# Designing a minibinder for Bm3R1

The target is the HTH-type transcriptional repressor Bm3R1, from Bacillaceae.

Target sequence: MESVKKKSIIEAATKSFALFGYKATTMDQVSKIAKVGKGTIYTYFATKEELLKEIINDISIEMNDVASKAIVPGNSFVSNFNAALNGIVEFQEQHELTIKLSQEVKEIGTPVVVDALQSLEDEICHFIEVHIVKAIERGELRQCEPKVTAFLMFKMYINLVNDWKDRHAPLPKQQVASLINQYFIEGLAKQTKS

Starting binder sequence: SALELNKQRIELFTILLENDDEDAGEDERREEDESLRFMMAAVRRVARHPPASESEENKRRMLELLDEFEPKFDRARAR

Co-folded model of the target and the binder:
């Protein structure tokens, strides 16, 4: 029942990781920021890596909640996909920690952080996969490979909203949604069935 | 803003410098010293190379904050 110290440690680590990065932060510094004894932090987290995993797990839970709340039963699969992904992107853009960790990966490639961000991506792809399977079961989507399709849809969405801006004018959200529908739902070749 | 983030960095840094730490072994001291140098480098980098979107007033203010804080950091490490 005494999780107040654990929460303080998580809050302190989250703040330090967001301001200075994962590599620069030490467990001793987290204990100082959290106002707990040096030994006390290790009773909750054996390593900095375990502390990061706990924080990332909390983020994953929040992202799944954001995505799930964006789903409107009765709306089309593609409408719900775009709403959920937009919610996830907005969540990440507002979280200084995920921004800083992404920057640390780009600048120095800290292996623990690479793995942590990959696990967040895997959770998003799994969320999409589950909803593809449901859409196939209810007859809205034709048979496909749900895991591969989820990966492709996720990567297309993220590249259009993030990487595209590196060399092109940003795309309005409605245009991103239209492209997803065109390429994954309608297809580019003329269909003989409608 | 970059200014607000550096203010937060300096605040956290001050907590670290003010805490009593100092029965530390050689390995703990080396780790802490390296970490504090990385943290100070982060504050310096932003103040000296601020984002282009940052206002001229905030750019000036970040340099002022760096000038105020850097000697405090240097004295704390002189030990």
């Amino acid at each position: 029942m005494e999780s107040v110290k654990k929460k303080s440690i998580i809050e302190a680590a989250t703040k330090s990781f967001a301001l200075f990065g994962y590599k620069a932060t030490t467990m001793d510094q987290v204990s100082k920021i959290a106002k707990v004894g040096k030994g006390t932090i290790y009773t909750y987290f054996a390593t900095k890596e375990e502390l990061l995993k706990e924080i990332i797990n909390d983020i994953s839970i929040e992202m799944n909640d954001v995505a799930s709340k964006a789903i409107v039963p009765g709306n089309s699969f593609v409408s719900n996909f775009n709403a959920a992904l937009n919610g996830i992107v907005e969540f990440q853009e507002q979280h200084e920690l995920t921004i800083k960790l992404s920057q640390e990966v780009k600048e120095i490639g800290t292996p623990v952080v690479v793995d942590a961000l990959q696990s967040l991506e895997d959770e998003i792809c799994h969320f999409i996969e589950v909803h593809i399977v449901k859409a196939i079961e209810r007859g809205e989507l034709r048979q496909c490979e749900p895991k591969v399709t989820a990966f492709l849809m996720f990567k297309m969405y993220i590249n259009l909203v993030n990487d595209w801006k590196d060399r092109h004018a940003p795309l309005p959200k409605q245009q991103v949604a239209s492209l997803i529908n065109q390429y994954f739902i309608e297809g580019l070749a003329k269909q003989t069935k409608s | 803003s970059a200014l607000e983030l550096n203010k937060q960095r300096i605040e956290l840094f001050t907590i670290l410098l003010e805490n009593d730490d100092e029965d530390a072994g050689e390995d703990e001291r080396r780790e802490e010293d390296e970490s504090l140098r990385f943290m100070m480098a982060a504050v310096r980098r932003v103040a000296r190379h601020p984002p282009a979107s940052e206002s001229e007033e905030n750019k000036r203010r970040m340099l002022e904050l760096l000038d105020e804080f850097e000697p405090k950091f240097d004295r704390a490490r002189a030990r």

Every structure and binding effect described here is a computational prediction, not a measurement.

1. Does R9L in the binder tend to improve or spoil predicted binding? It spoils it badly. R9, in the binder's first helix, hydrogen-bonds to the backbone of target L19 and rests against target L19 and F20. With leucine there, the binder cannot be placed reliably. Leucine removes a positive charge near target K100, but losing arginine's reach and hydrogen bond probably costs far more. The starting design remains the parent sequence, the best so far and the basis for the next variant.

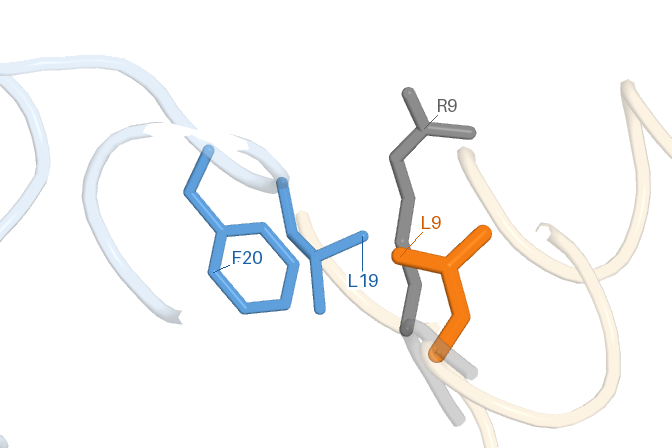
R9L beside target L19 and F20, with the old side chain gray, the new one orange and target residues blue. Each close-up shows one of several predicted models, with close polar atoms joined by dashes; the description keeps to bonds found in a majority of the models.

2. Would one anticipate the L12A variant to bind less well than the parent sequence? Yes, weaker binding is predicted. L12, also in the first helix, lies against target K15, S16, F20 and I33. Alanine reaches only F20, which suggests that leucine's bulk is needed to fill this partly hydrophobic patch. L12 stays.

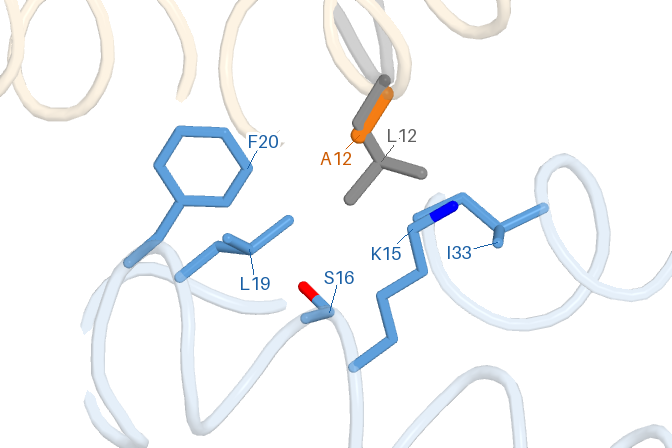
L12A with target K15, S16, L19, F20 and I33.

3. Is L12A+N19D likely to make the binder stickier? No, it is predicted to be far less sticky, and no dependable bound arrangement emerges. Binder N19, late in the first helix, normally touches target K32. Aspartate might seem a good partner for that lysine, but it does not rescue the shortened side chain at position 12. Its effect alone is untested, and both changes are dropped.

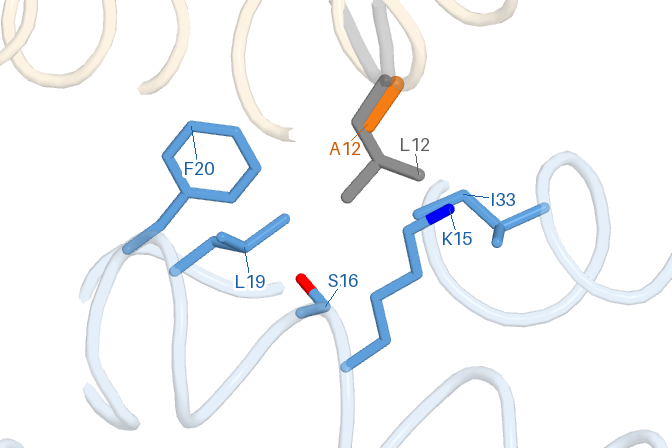
The L12A change of L12A+N19D, with target K15, S16, L19, F20 and I33.

4. Does L12A+E28W help or harm modelled binding? It harms it greatly. Binder E28, in the second helix, only grazes target K38, and the variant has no trustworthy placement. A bulky, neutral ring in place of an acid near that lysine may compound the loss of L12's packing, though the contacts cannot confirm this. The parent sequence is unchanged.

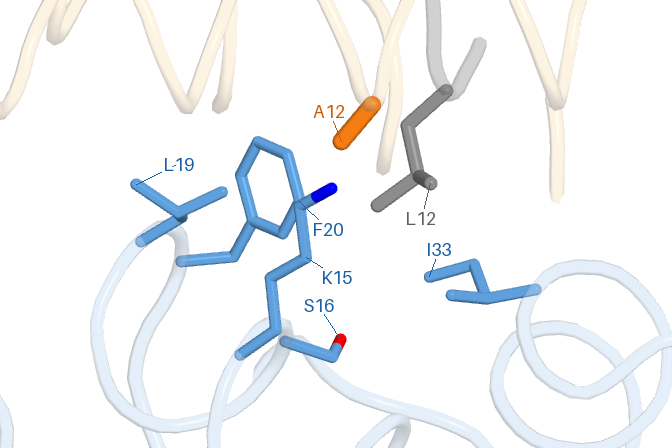
The L12A change of L12A+E28W, with target K15, S16, L19, F20 and I33.

5. Should we expect M39Q to weaken binding? No, better binding is predicted. M39, in the binder's second helix, leans on target F20. Glutamine keeps that contact and adds hydrogen bonds to target Q29 and the backbone of target A24. Its amide seems well suited to a spot where polar groups border an aromatic ring. Elsewhere, binder F13 meets target F20, and binder E32 gains a hydrogen bond to target T26. M39Q enters the parent sequence.

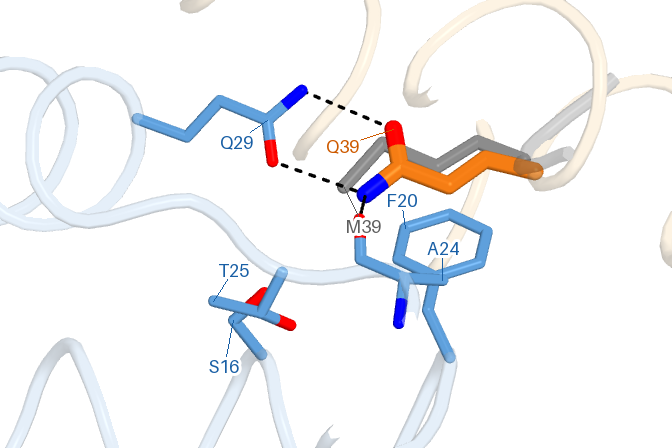
M39Q among target S16, F20, A24, T25 and Q29.

6. Is V43I likely to tighten the binder's grip? Yes, a tighter grip is predicted. One turn further along the second helix, V43 scarcely reaches target F20, whereas isoleucine settles against the ring. The extra carbon probably closes a small hydrophobic gap. Binder F13 loses its own contact with that ring, but the variant still comes out ahead, and V43I is carried forward.

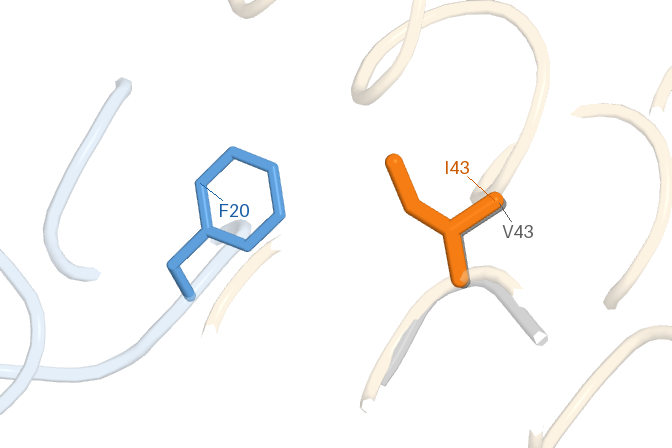
V43I next to target F20.

7. Does E32K tend to improve or spoil binding? The prediction is that it spoils it severely. Binder E32, in the second helix, hydrogen-bonds to target T26, touches target Q29 and forms a salt bridge with target K32. Lysine loses these interactions and puts a positive charge beside the target's lysine. Repulsion and the lost contacts plausibly both contribute, and E32 is retained.

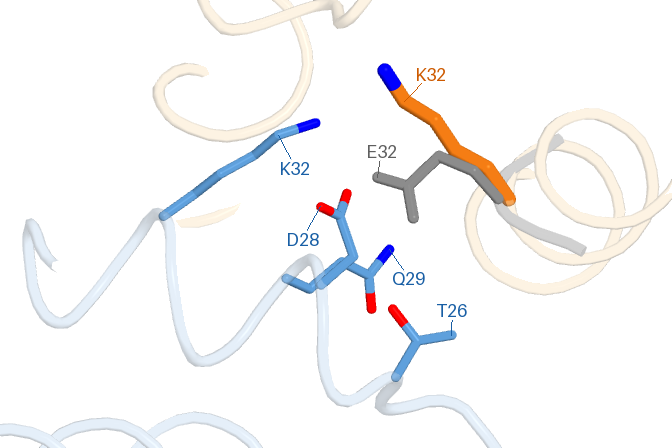
E32K facing target T26, D28, Q29 and K32.

8. Would one anticipate weaker binding from I15F? No, stronger binding is expected. I15, in the binder's first helix, only brushes target K32 and I33, while phenylalanine lies against both. The larger ring probably covers the isoleucine and the hydrocarbon stem of the lysine. This apparently outweighs the packing lost between binder L12 and target K15, and between binder L16 and N19 and target K32. I15F joins the parent sequence.

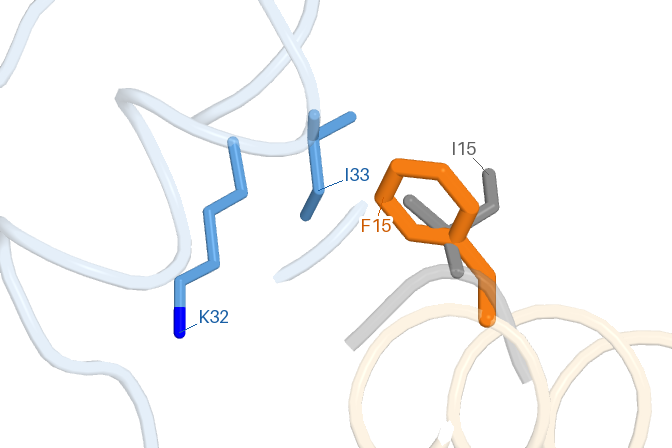
I15F alongside target K32 and I33.

9. Is R9W likely to make the binder stickier? No, it is computed to be much less sticky, with no convincing bound structure. Tryptophan offers plenty of surface for target L19 and F20, but presumably cannot reproduce arginine's hydrogen bond to the L19 backbone. With leucine also faring badly, the position seems to need a long, flexible donor. R9 stays.

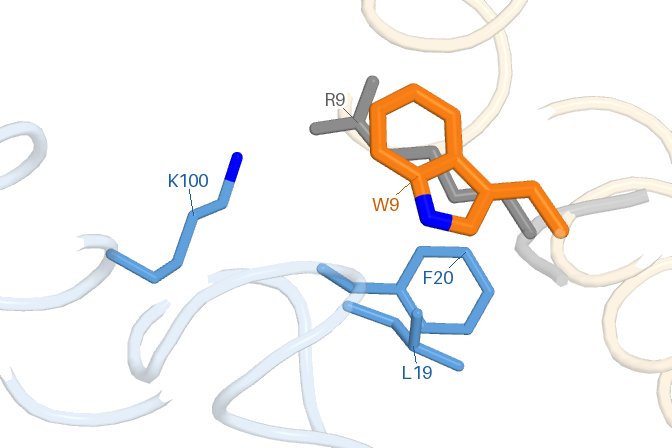
R9W with target L19, F20 and K100.

10. Does I43S improve or spoil predicted binding? It spoils it by a wide margin. Binder I43 sits against target F20, and with serine in its place the binder's position becomes uncertain. A small, polar side chain probably leaves that part of the ring uncovered, consistent with isoleucine's advantage over valine. The change is discarded.

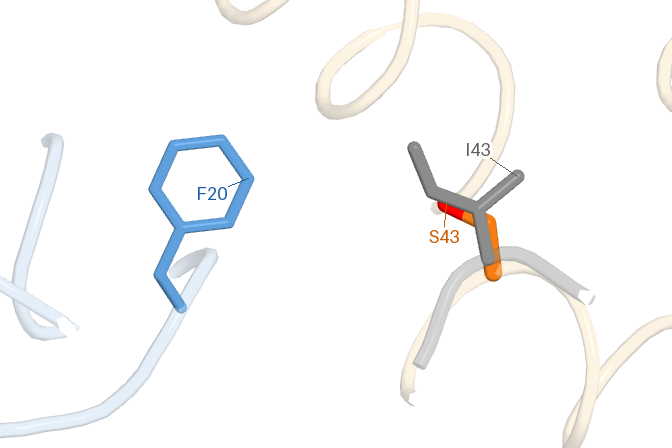
I43S beside target F20.

11. Would one expect F38L+A42E to bind less well than the parent sequence? No, better binding is predicted. Both changes lie in the second helix. Leucine preserves the contact that F38 makes with target A24. A42 has no consistent partner, but glutamate reaches target F20 and forms a salt bridge with target K100, although binder R45 now sits near that like charge too. The salt bridge is an appealing explanation, yet neither change is tested alone. They go forward together.

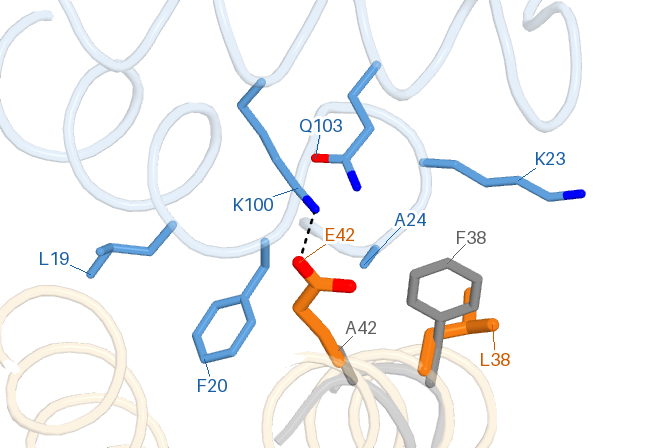
F38L+A42E with target L19, F20, K23, A24, K100 and Q103.

12. Is I43W likely to give a firmer hold on the target? No, a far weaker hold is predicted. Unlike isoleucine, tryptophan makes no lasting contact with target F20. Binder L5 picks up target L19, but binder L12 loses target S16 and binder L16 loses target I33. The ring appears too large for the space and may shift the first helix. I43 is kept.

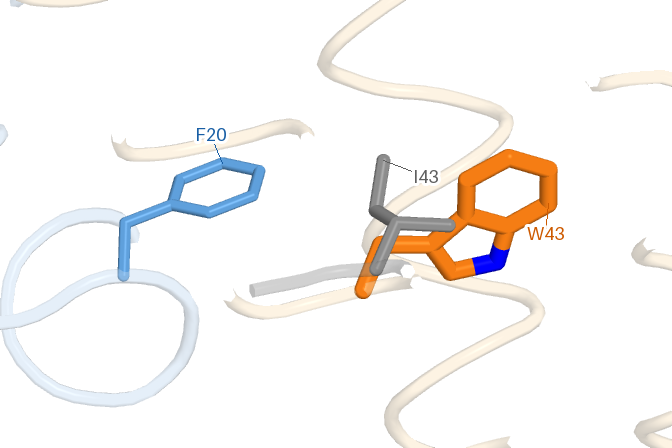
I43W near target F20.

13. Does S35W tend to help or harm binding? It is predicted to harm it greatly. S35, in the binder's second helix, hydrogen-bonds to target Q29 and the backbone of target A24. The tryptophan variant yields no reliable complex. A serine that reaches the target's backbone implies a close approach, with little room for a large ring. S35 remains.

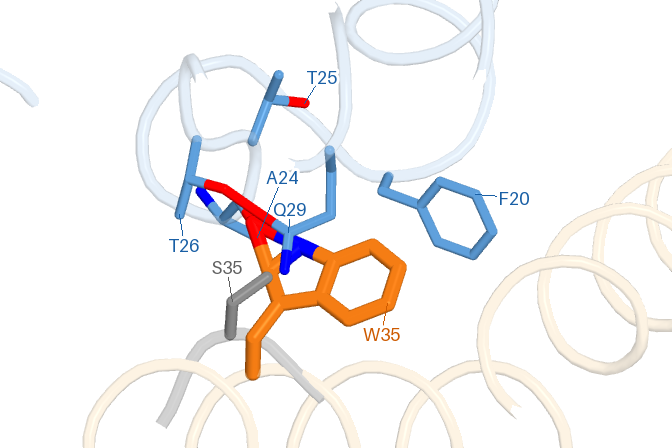
S35W among target F20, A24, T25, T26 and Q29.

14. Would one anticipate E32Q to weaken binding? No, comparable binding is predicted. In the current parent sequence, binder E32 hydrogen-bonds to target T26 and Q29. Glutamine bonds to both and also to target D28, with no net gain. Set beside E32K, this suggests that hydrogen bonding matters here and a negative charge is optional. The parent sequence keeps E32.

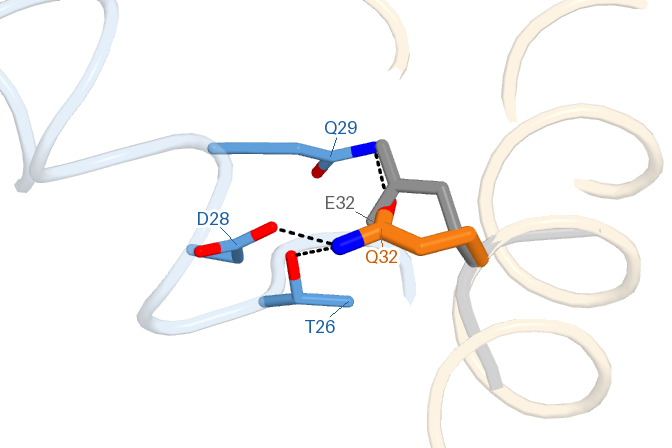
E32Q facing target T26, D28 and Q29.

15. Is L38M likely to make the binder stickier? No, its predicted stickiness is about the same. Binder L38 touches target A24, and the longer methionine extends to target K23 as well. The added contact brings no evident benefit, so this position seems to tolerate different hydrophobic shapes. L38 stays.

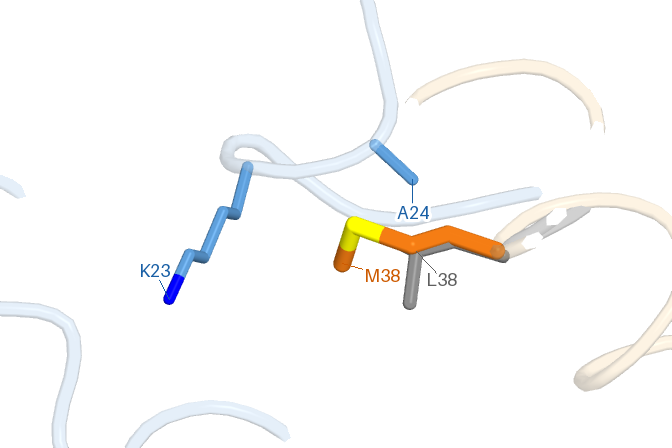
L38M beside target K23 and A24.

16. Does S35N improve or spoil computed binding? It spoils it, though less than tryptophan does. Asparagine touches target A24 and T26 but lacks serine's hydrogen bonds. Binder E32 also loses its bond to target T26, while binder L12 and L16 lose target S16 and I33, respectively. Even a modestly larger polar side chain seems to disturb the fit, and the change is not adopted.

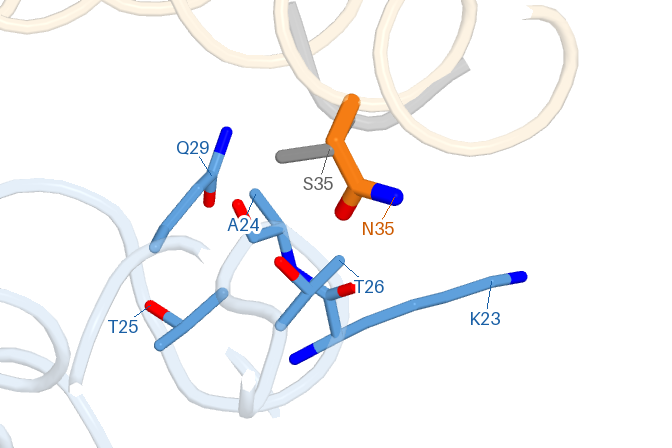
S35N with target K23, A24, T25, T26 and Q29.

17. Should we expect L16S+E31L to bind less well? No, similar binding is expected. L16, in the binder's first helix, contacts target Q29 and I33, whereas serine only skims Q29. In the second helix, E31 rests on target T26, which leucine hardly reaches. Binder L38 meanwhile gains target K23. The lost contacts may be dispensable, although the paired changes could mask opposing effects. Neither is carried forward.

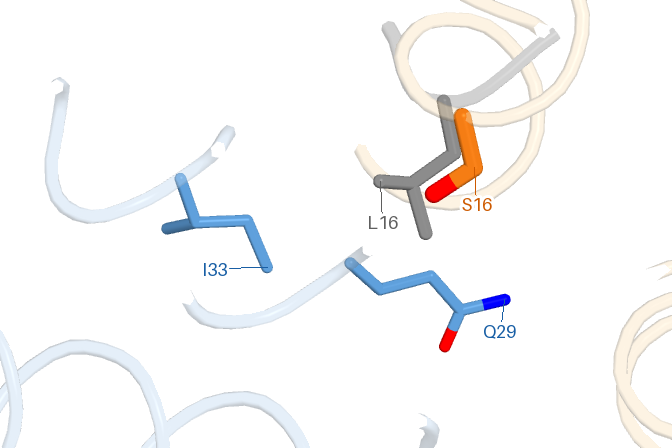
The L16S change of L16S+E31L, with target Q29 and I33.

18. Is Q39L likely to make the binder stickier? No, it is predicted to be less sticky. Leucine lies against target F20 and A24 but cannot form glutamine's hydrogen bonds to target Q29 and the A24 backbone. Binder E32 also loses target Q29, and binder L12 loses target S16. A new contact from binder L16 to target K32 and a salt bridge from binder R45 to target E107 do not compensate. As with methionine, hydrophobic packing alone seems second best here, so Q39 stays.

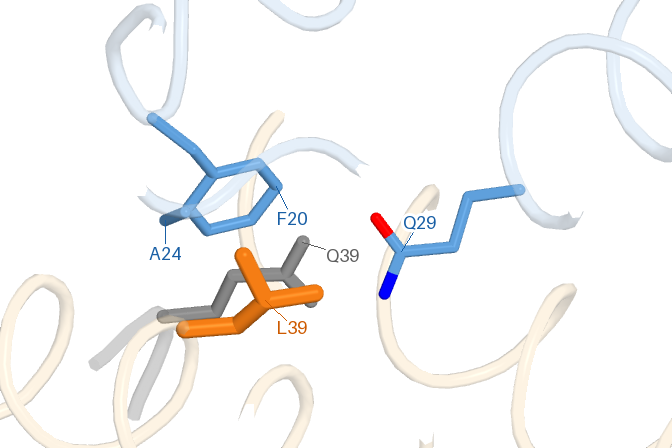
Q39L with target F20, A24 and Q29.

The best design overall is variant 11, which carries I15F+F38L+M39Q+A42E+V43I relative to the start. It is predicted to bind far better than the starting design, and its interface is modelled with confidence.

Final binder sequence: SALELNKQRIELFTFLLENDDEDAGEDERREEDESLRLQMAEIRRVARHPPASESEENKRRMLELLDEFEPKFDRARAR

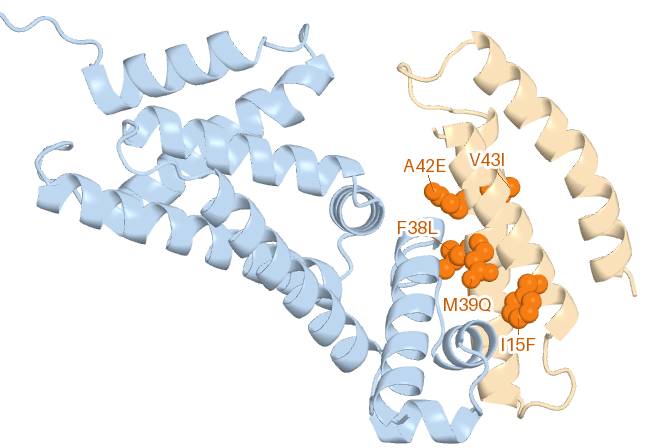
The whole final complex, with the target pale blue, the binder pale orange and side chains that differ from the start as orange spheres.

So what does Bm3R1 want from a binder? The predictions favor two helices that surround target F20 and hydrogen-bond to the backbone nearby. On the binder's first helix, that means arginine at position 9 to reach the backbone of target L19, leucine at 12 to cover target F20 and I33, and phenylalanine at 15 against target K32 and I33.

On the second helix, they favor a small serine at 35 and a glutamine at 39, each bonding to target Q29 and the backbone of target A24. Position 43 does best with isoleucine, a medium-sized hydrophobic partner for target F20. Position 32 accepts glutamate or glutamine for bonding to target T26 and Q29. Glutamate at 42, facing target K100, is favored in combination with leucine at 38, where methionine serves about equally well. Positions 16 and 31 appear more forgiving, at least when changed together.

The predictions argue against leucine or tryptophan at binder position 9, alanine at 12, lysine at 32, larger side chains at 35, purely hydrophobic ones at 39, and either a small polar or a very bulky residue at 43. Added bulk seems to pay only where there is a gap to fill and no hydrogen bond to lose.